# Designing a minibinder for an SRPBCC family protein

The target is an SRPBCC family protein from Rhodospirillales, or possibly one domain of it.

Target sequence: MTISVDIHRDKREVIAAAYDRVSGLMDDLPATLAHFPSLETLAPLGDERYHWKLSPLGPITHRVRIDFATAFKVERHKGHLSFEPVKGVGSAAIGGRILLQPLDGERTQLQMTIKGTVHVPLSFLLKPLAAPIVAREFNGLVDGFVANLQRAHL

The site is mostly helical. Target residues L125, L126, P128, L129, P132 and I133 form a nonpolar strip, followed by the charged R136 and E137. A neighboring loop supplies P59, I60, T61 and H62. The binder is a three-helix protein of 91 residues.

Starting binder sequence: QKEDEFDELFEAFEEFEEFFERLKEEDPEAAEIAEDLFKALAAAFAANMKKIDDDDDDDDDEVEFAIEFFIEAMEELIKFLKKKLEEEKRQ

This is the structural model for those sequences.
């Protein structure tokens, strides 16, 4: 039995590095995505698609493995990175985008939106309790990803 | 520490569910009351977590406090289930 939990996280952060340096994160997706916390494996599927397998999450008695696949599209000239879920793969459907804009010669603004649905093997009775916990855990991973990107440019 | 307290929260739910499933067979009206109480407690917890998340200042102490209150309320609900099951046993 599974419940469906919606997630949505918006981030707007400043990276203390010039746009030309920060935009390099779009040139090597595996290296960039490796900054995502709790990433156990990232496997290329071809055609800019990647399968993500996260380390087990949650309490010891209800540990959940989350995996999903994303199809990436890079618009390097616009500073846009977007991704959509690969249908029918994994326990989650995750999509979003990253937008980079120069602020000045030494700073870059990063805007990130991630949204999707995570399926967890819990009873429907547990859903109102578990849903906010899952959403908070996933949002923490997204926050950590952005923080790691910021640190990589220091 | 948040993950450790989430362990306790889910353990409390597992204990509740165990007695709840037994009570459903023996006293469905009492089980319905217990289910409604659980849903109210879970909704209150969800509302508190949303308020914490909507405040850009994610305070681990606020999350821990919300979890502790939920666990304490769940312990009282579990006592209710155990009492009802013992009463059915005597009949």
């Amino acid at each position: 039995m599974t419940i469906s939990v919606d997630i949505h996280r918006d981030k707007r952060e400043v990276i203390a590095a010039a746009y030309d340096r920060v935009s390099g994160l779009m040139d090597d997706l595996p290296a960039t995505l490796a900054h995502f916390p709790s990433l156990e494996t990232l496997a290329p599927l071809g055609d800019e698609r990647y399968h993500w397998k996260l380390s087990p999450l949650g309490p010891i008695t209800h540990r959940v493995r989350i995996d999903f696949a994303t199809a990436f599209k890079v618009e390097r000239h616009k500073g846009h990175l977007s991704f959509e879920p690969v249908k029918g793969v994994g326990s989650a459907a995750i999509g979003g985008r990253i937008l980079l804009q120069p602020l000045d010669g030494e700073r870059t603004q990063l805007q990130m939106t991630i949204k999707g649905t995570v399926h967890v093997p819990l009873s429907f009775l547990l859903k109102p309790l578990a849903a906010p916990i899952v959403a908070r855990e996933f949002n923490g991973l997204v926050d950590g990803f952005v923080a790691n990107l910021q640190r990589a440019h220091l | 520490q948040k993950e450790d307290e989430f362990d306790e929260l889910f353990e409390a739910f597992e204990e509740f569910e165990e007695f709840f499933e037994r009570l459903k067979e023996e006293d469905p009206e009492a089980a319905e009351i217990a289910e409604d109480l659980f849903k109210a407690l879970a909704a209150a917890f969800a509302a508190n977590m949303k308020k914490i998340d909507d405040d850009d200042d994610d305070d681990d102490d606020e999350v821990e406090f919300a979890i502790e209150f939920f666990i304490e309320a769940m312990e009282e609900l579990i006592k209710f289930l155990k009492k009802k099951l013992e009463e059915e046993k005597r009949q």

All structures and outcomes here reflect how a computer model sees the interface, and none comes from an experiment. Each variant is built on the current lead, initially the starting binder, and compared with it.

## 1. What does V63Y do in the binder's third helix?

V63Y is expected to reduce affinity sharply. The binder's valine rests against target R136, whereas the tyrosine variant has no reliably predicted binding mode. A large ring may not fit the space occupied by a compact, branched side chain. V63 stays.

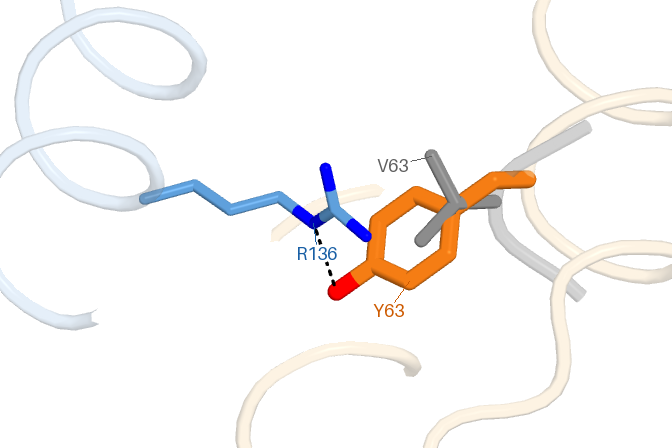
V63Y is shown beside target R136, with the old side chain in gray, the new one in orange and the target residue in blue. In every panel, a dashed line is a polar contact in that particular model; the description keeps to bonds found in a majority of the models.

## 2. How do F13H and F70Q fare together?

Predicted affinity decreases greatly, and neither change is kept. In the current lead, F13 contacts target L125 and L126, while F70 contacts target L129. With both made more polar, the binder's placement becomes uncertain. Poorer coverage of these leucines is a plausible cause, though the two effects cannot be separated.

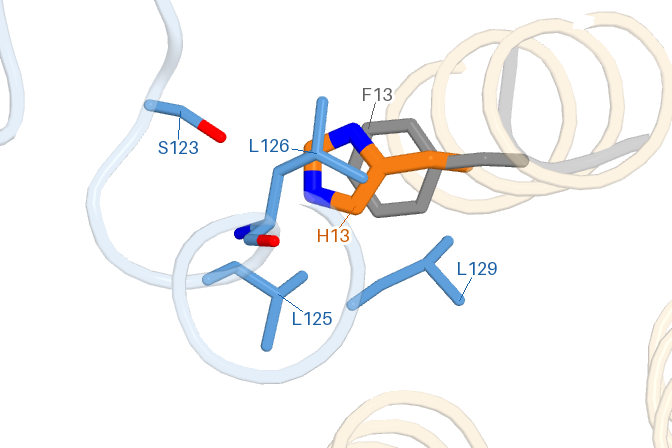
F13H appears near target S123, L125, L126 and L129, with the variant overlaid on the earlier pose.

## 3. What happens with V63S?

V63S brings a large decrease in predicted affinity. Serine offers less nonpolar surface to the stem of target R136, and no dependable complex emerges. Since both a smaller and a larger hydroxyl-bearing residue fare badly, valine's shape and nonpolar character may both matter. The current lead is unchanged.

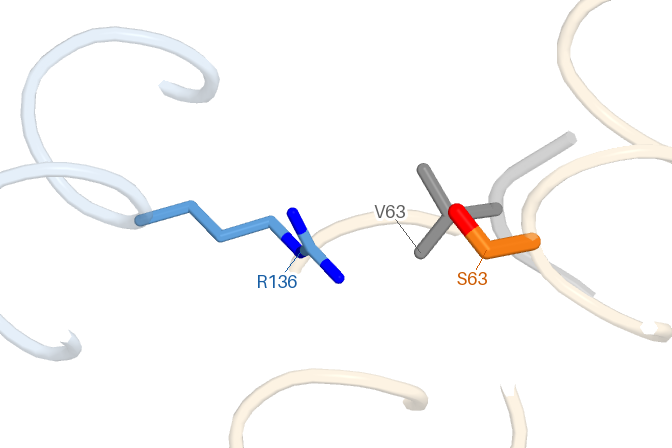
V63S is shown next to target R136.

## 4. How does E14Q affect the binder?

E14Q is expected to reduce affinity and is not adopted. E14, in the binder's first helix, lies against target H62 and hydrogen-bonds to it. Glutamine has a similar shape but no charge, and the variant cannot be placed with confidence. A carboxylate may be the better partner for this histidine.

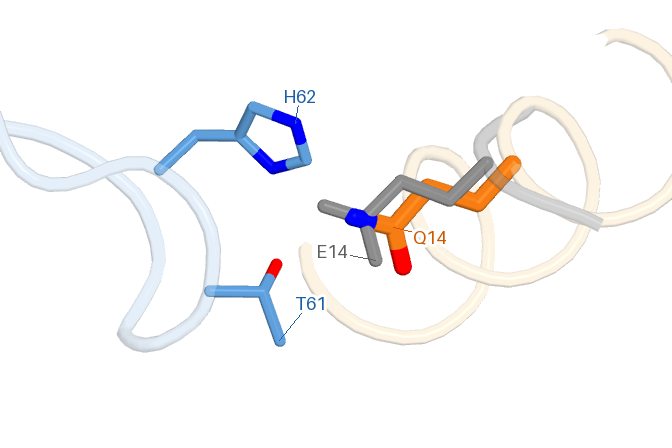
E14Q is shown with target T61 and H62.

## 5. What comes of combining F6N and F16Y?

Predicted affinity drops steeply, so both are set aside. F6, just before the binder's first helix, contacts target I133, while binder F16 only grazes target L125. The variant's position on the target is unresolved. Losing the nonpolar ring at position 6 seems the likelier cause, but neither change is tested alone.

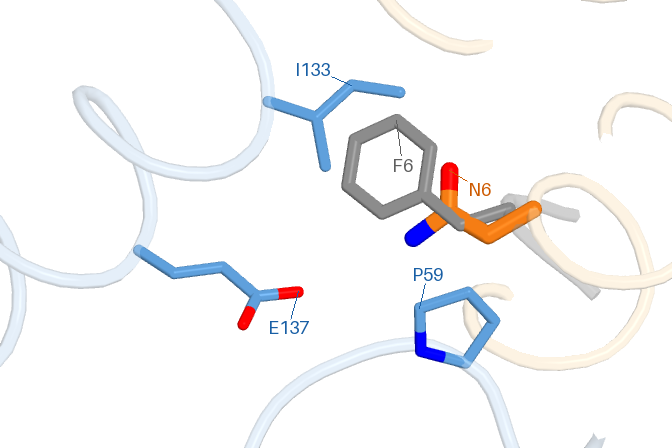
F6N is shown with target P59, I133 and E137.

## 6. What does M49D do in the second helix?

M49D is expected to reduce affinity greatly. Binder M49 lies across target P132 and R136, and the aspartate variant has no trustworthy pose. Although an acid could in principle pair with the arginine, this position probably needs nonpolar bulk that aspartate cannot supply. M49 is retained.

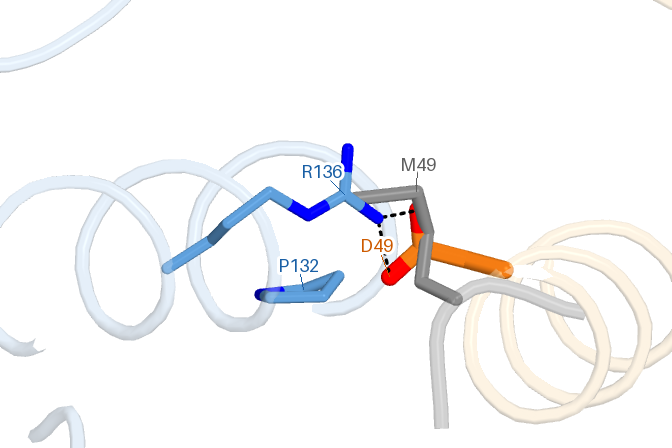
M49D appears alongside target P132 and R136.

## 7. What is the effect of F38Y?

Predicted affinity increases, and F38Y enters the current lead. F38, in the binder's second helix, contacts target L125. Tyrosine preserves that contact, reaches target L129 and adds a hydrogen bond to the L125 backbone. Gaining a polar bond while keeping the ring appears to outweigh a lost contact between binder A46 and target P132.

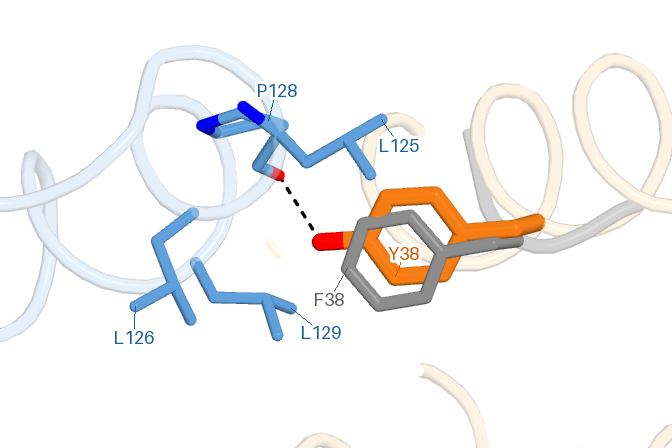
F38Y is shown among target L125, L126, P128 and L129.

## 8. What is the effect of F13Y?

F13Y leaves predicted affinity essentially unchanged. Either ring contacts target L125, L126 and L129, and the added hydroxyl finds no hydrogen-bond partner on the target. That may explain why the same substitution matters more at binder position 38. The current lead keeps F13.

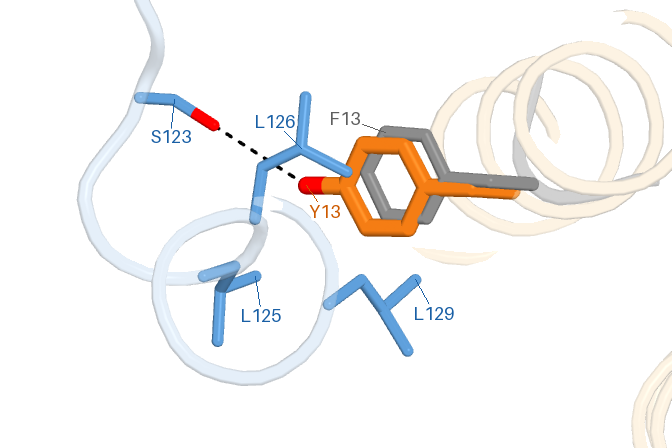
F13Y is shown with target S123, L125, L126 and L129.

## 9. How does E17I fare in the first helix?

With E17I, predicted affinity decreases sharply. Binder E17 only brushes target S123, whereas isoleucine contacts target L125 and L126. However, binder F13 loses both leucines, binder F10 trades L126 for target L129, and binder E14 picks up L126. The new contact seems to come at the expense of established aromatic packing, and E17 stays.

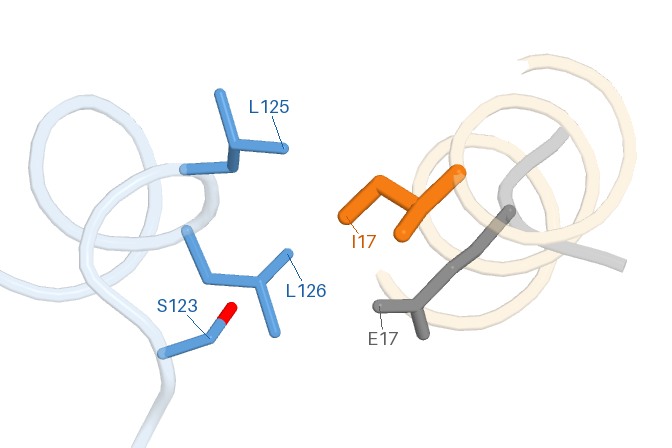
E17I appears beside target S123, L125 and L126.

## 10. What happens with L9Y?

A large reduction in affinity is expected, so L9Y is dropped. L9, in the binder's first helix, sits against target L129, but the tyrosine variant yields no convincing arrangement of the two proteins. Its longer, more rigid side chain may crowd this part of the interface.

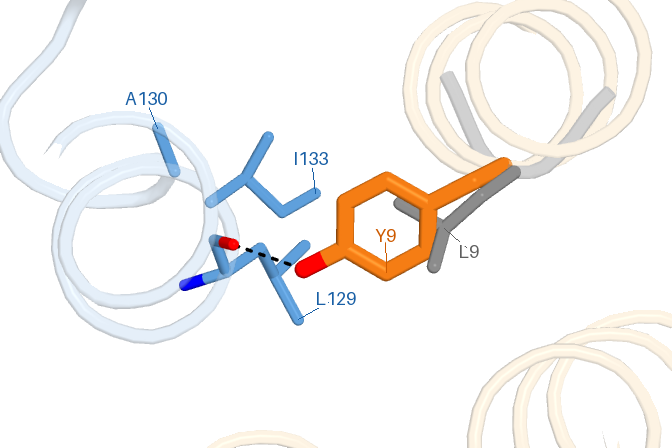
L9Y is shown near target L129, A130 and I133.

## 11. How does Y38R affect the binder?

Y38R is expected to reduce affinity substantially. Binder Y38 contacts target L125 and L129 and hydrogen-bonds to the L125 backbone, while the arginine variant's pose is uncertain. Arginine can also donate hydrogen bonds, but its flexible, charged side chain is probably a poor substitute for a ring among leucines. Y38 remains.

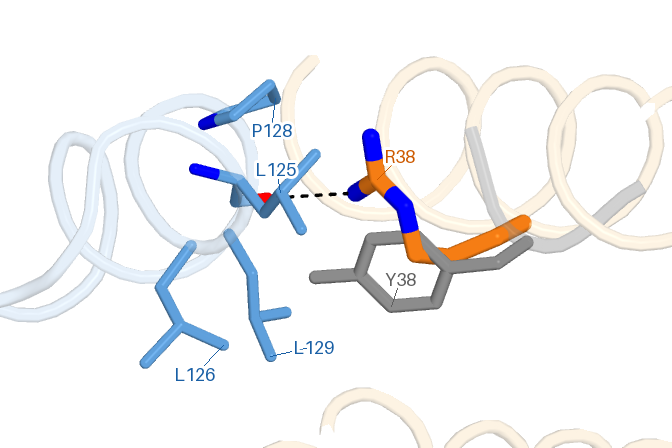
Y38R is shown among target L125, L126, P128 and L129.

## 12. What do F6I and F13L do together?

The pair greatly decreases predicted affinity and is not kept. In the current lead, F6 contacts target P59 and I133, and F13 contacts target L125, L126 and L129. Both replacements are nonpolar, yet the variant cannot be positioned reliably. This suggests that ring size or shape matters at one or both positions.

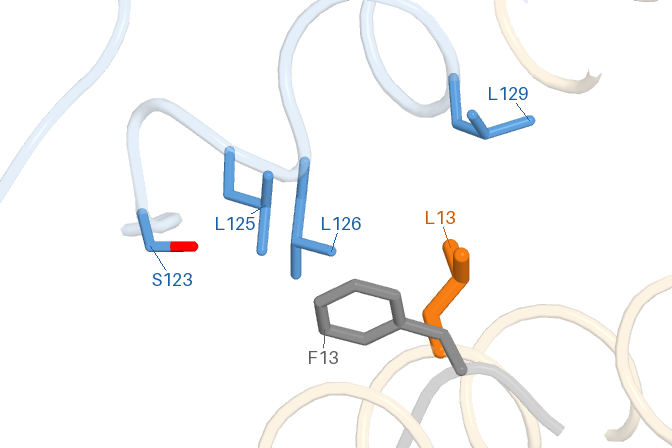
F13L appears with target S123, L125, L126 and L129.

## 13. What comes of M49L?

M49L is expected to enhance affinity and joins F38Y in the current lead. Methionine contacts target P132 in the preceding design, whereas leucine contacts target R136. Binder A46 regains P132 and binder D53 settles against R136, although binder Y38 loses target L129. The branched leucine may help the second helix seat against this end of the site.

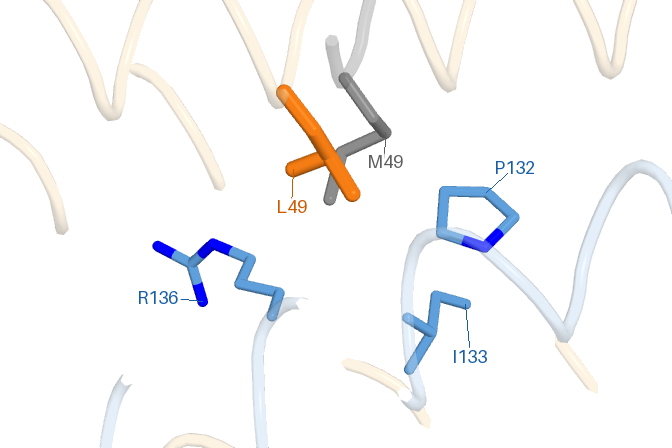
M49L is shown beside target P132, I133 and R136.

## 14. How do E14D and D53I fare together?

Predicted affinity increases, and both changes are carried forward. Binder D14 hydrogen-bonds to target T61 and H62, where glutamate bonds only to H62. Binder I53 gives up aspartate's salt bridge with target R136 but lies against target P132, A135 and R136.

Elsewhere, binder F6 gains contact with target R136 and E137, and binder K39 with target F124. Binder D7, L9 and F10 lose contact with target P59, L129 and A130, respectively. The benefit could come from the extra hydrogen bond, the broader nonpolar contact or both.

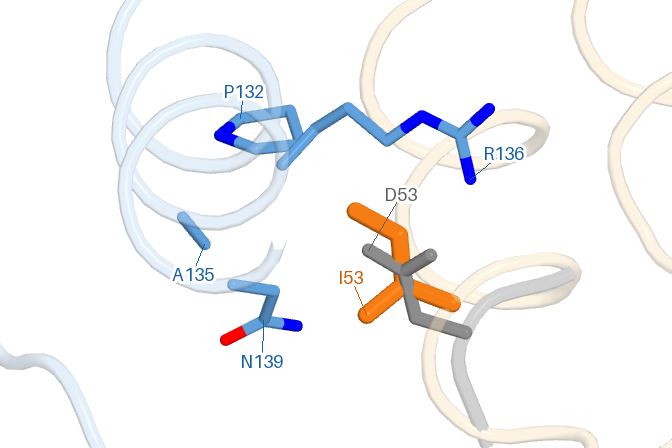
D53I is shown with target P132, A135, R136 and N139, with the old binder overlaid on the new pose.

## 15. What happens with F13H and L49M?

Together they are expected to reduce affinity greatly, and the current lead stands. Binder H13 keeps phenylalanine's contacts with target L125 and L126 and adds L129. Binder M49 keeps target P132 but loses I133. Binder F6, L9 and F10 gain contacts, while binder D4 loses target G58 and P59 and is no longer near the like-charged target E137.

These contacts do not explain so large a decrease. Histidine may be too polar for the leucines, and L49M reverses an earlier gain, but their shares are unknown.

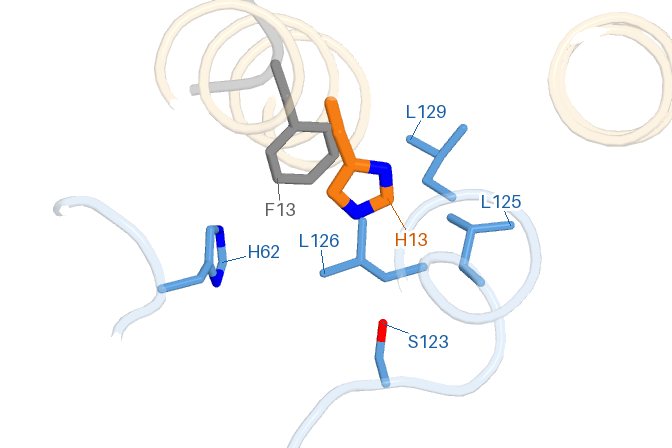
F13H appears with target H62, S123, L125, L126 and L129.

## What does this target want from a binder?

The best design is variant 14, which carries E14D, F38Y, M49L and D53I. Its modelled interface is confident, and its predicted affinity is far above that of the starting binder.

Final binder sequence: QKEDEFDELFEAFDEFEEFFERLKEEDPEAAEIAEDLYKALAAAFAANLKKIIDDDDDDDDEVEFAIEFFIEAMEELIKFLKKKLEEEKRQ

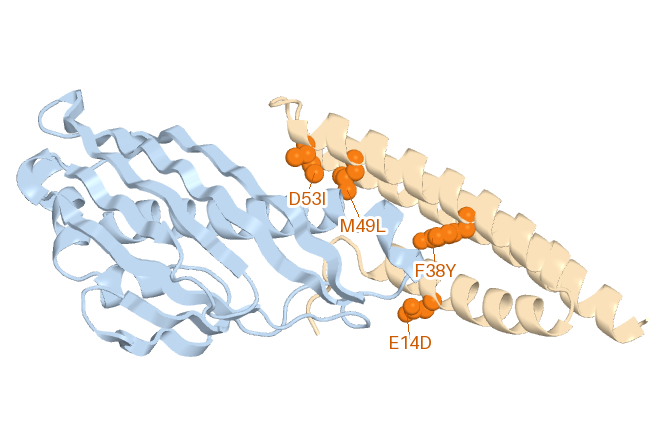
The final complex shows the target in pale blue and the binder in pale orange, with side chains that differ from the start as orange spheres.

The predictions favor aromatic rings along the target's nonpolar strip. Binder F6, F10 and F45 meet target I133, binder F13 and F20 meet target L125, and binder F70 meets target L129, although F10, F20 and F45 are never varied. Binder position 13 tolerates tyrosine, and position 38 prefers it, probably because its hydroxyl reaches the target backbone.

Near target P132 and R136, the predictions favor branched nonpolar residues on the binder: L49, V63 and, tested only alongside D14, I53. Acidic binder residues supply the polar contacts, with D7 and D14 bonding to the target loop and E5 and D60 pairing with target R136.

The predictions disfavor tyrosine at binder position 9, tyrosine or serine at 63, arginine at 38, aspartate at 49 and glutamine at 14. They also disfavor the paired changes that remove phenylalanine from positions 6, 13 or 70. Extra nonpolar surface is best avoided where it displaces existing aromatic contacts, as isoleucine at 17 appears to do.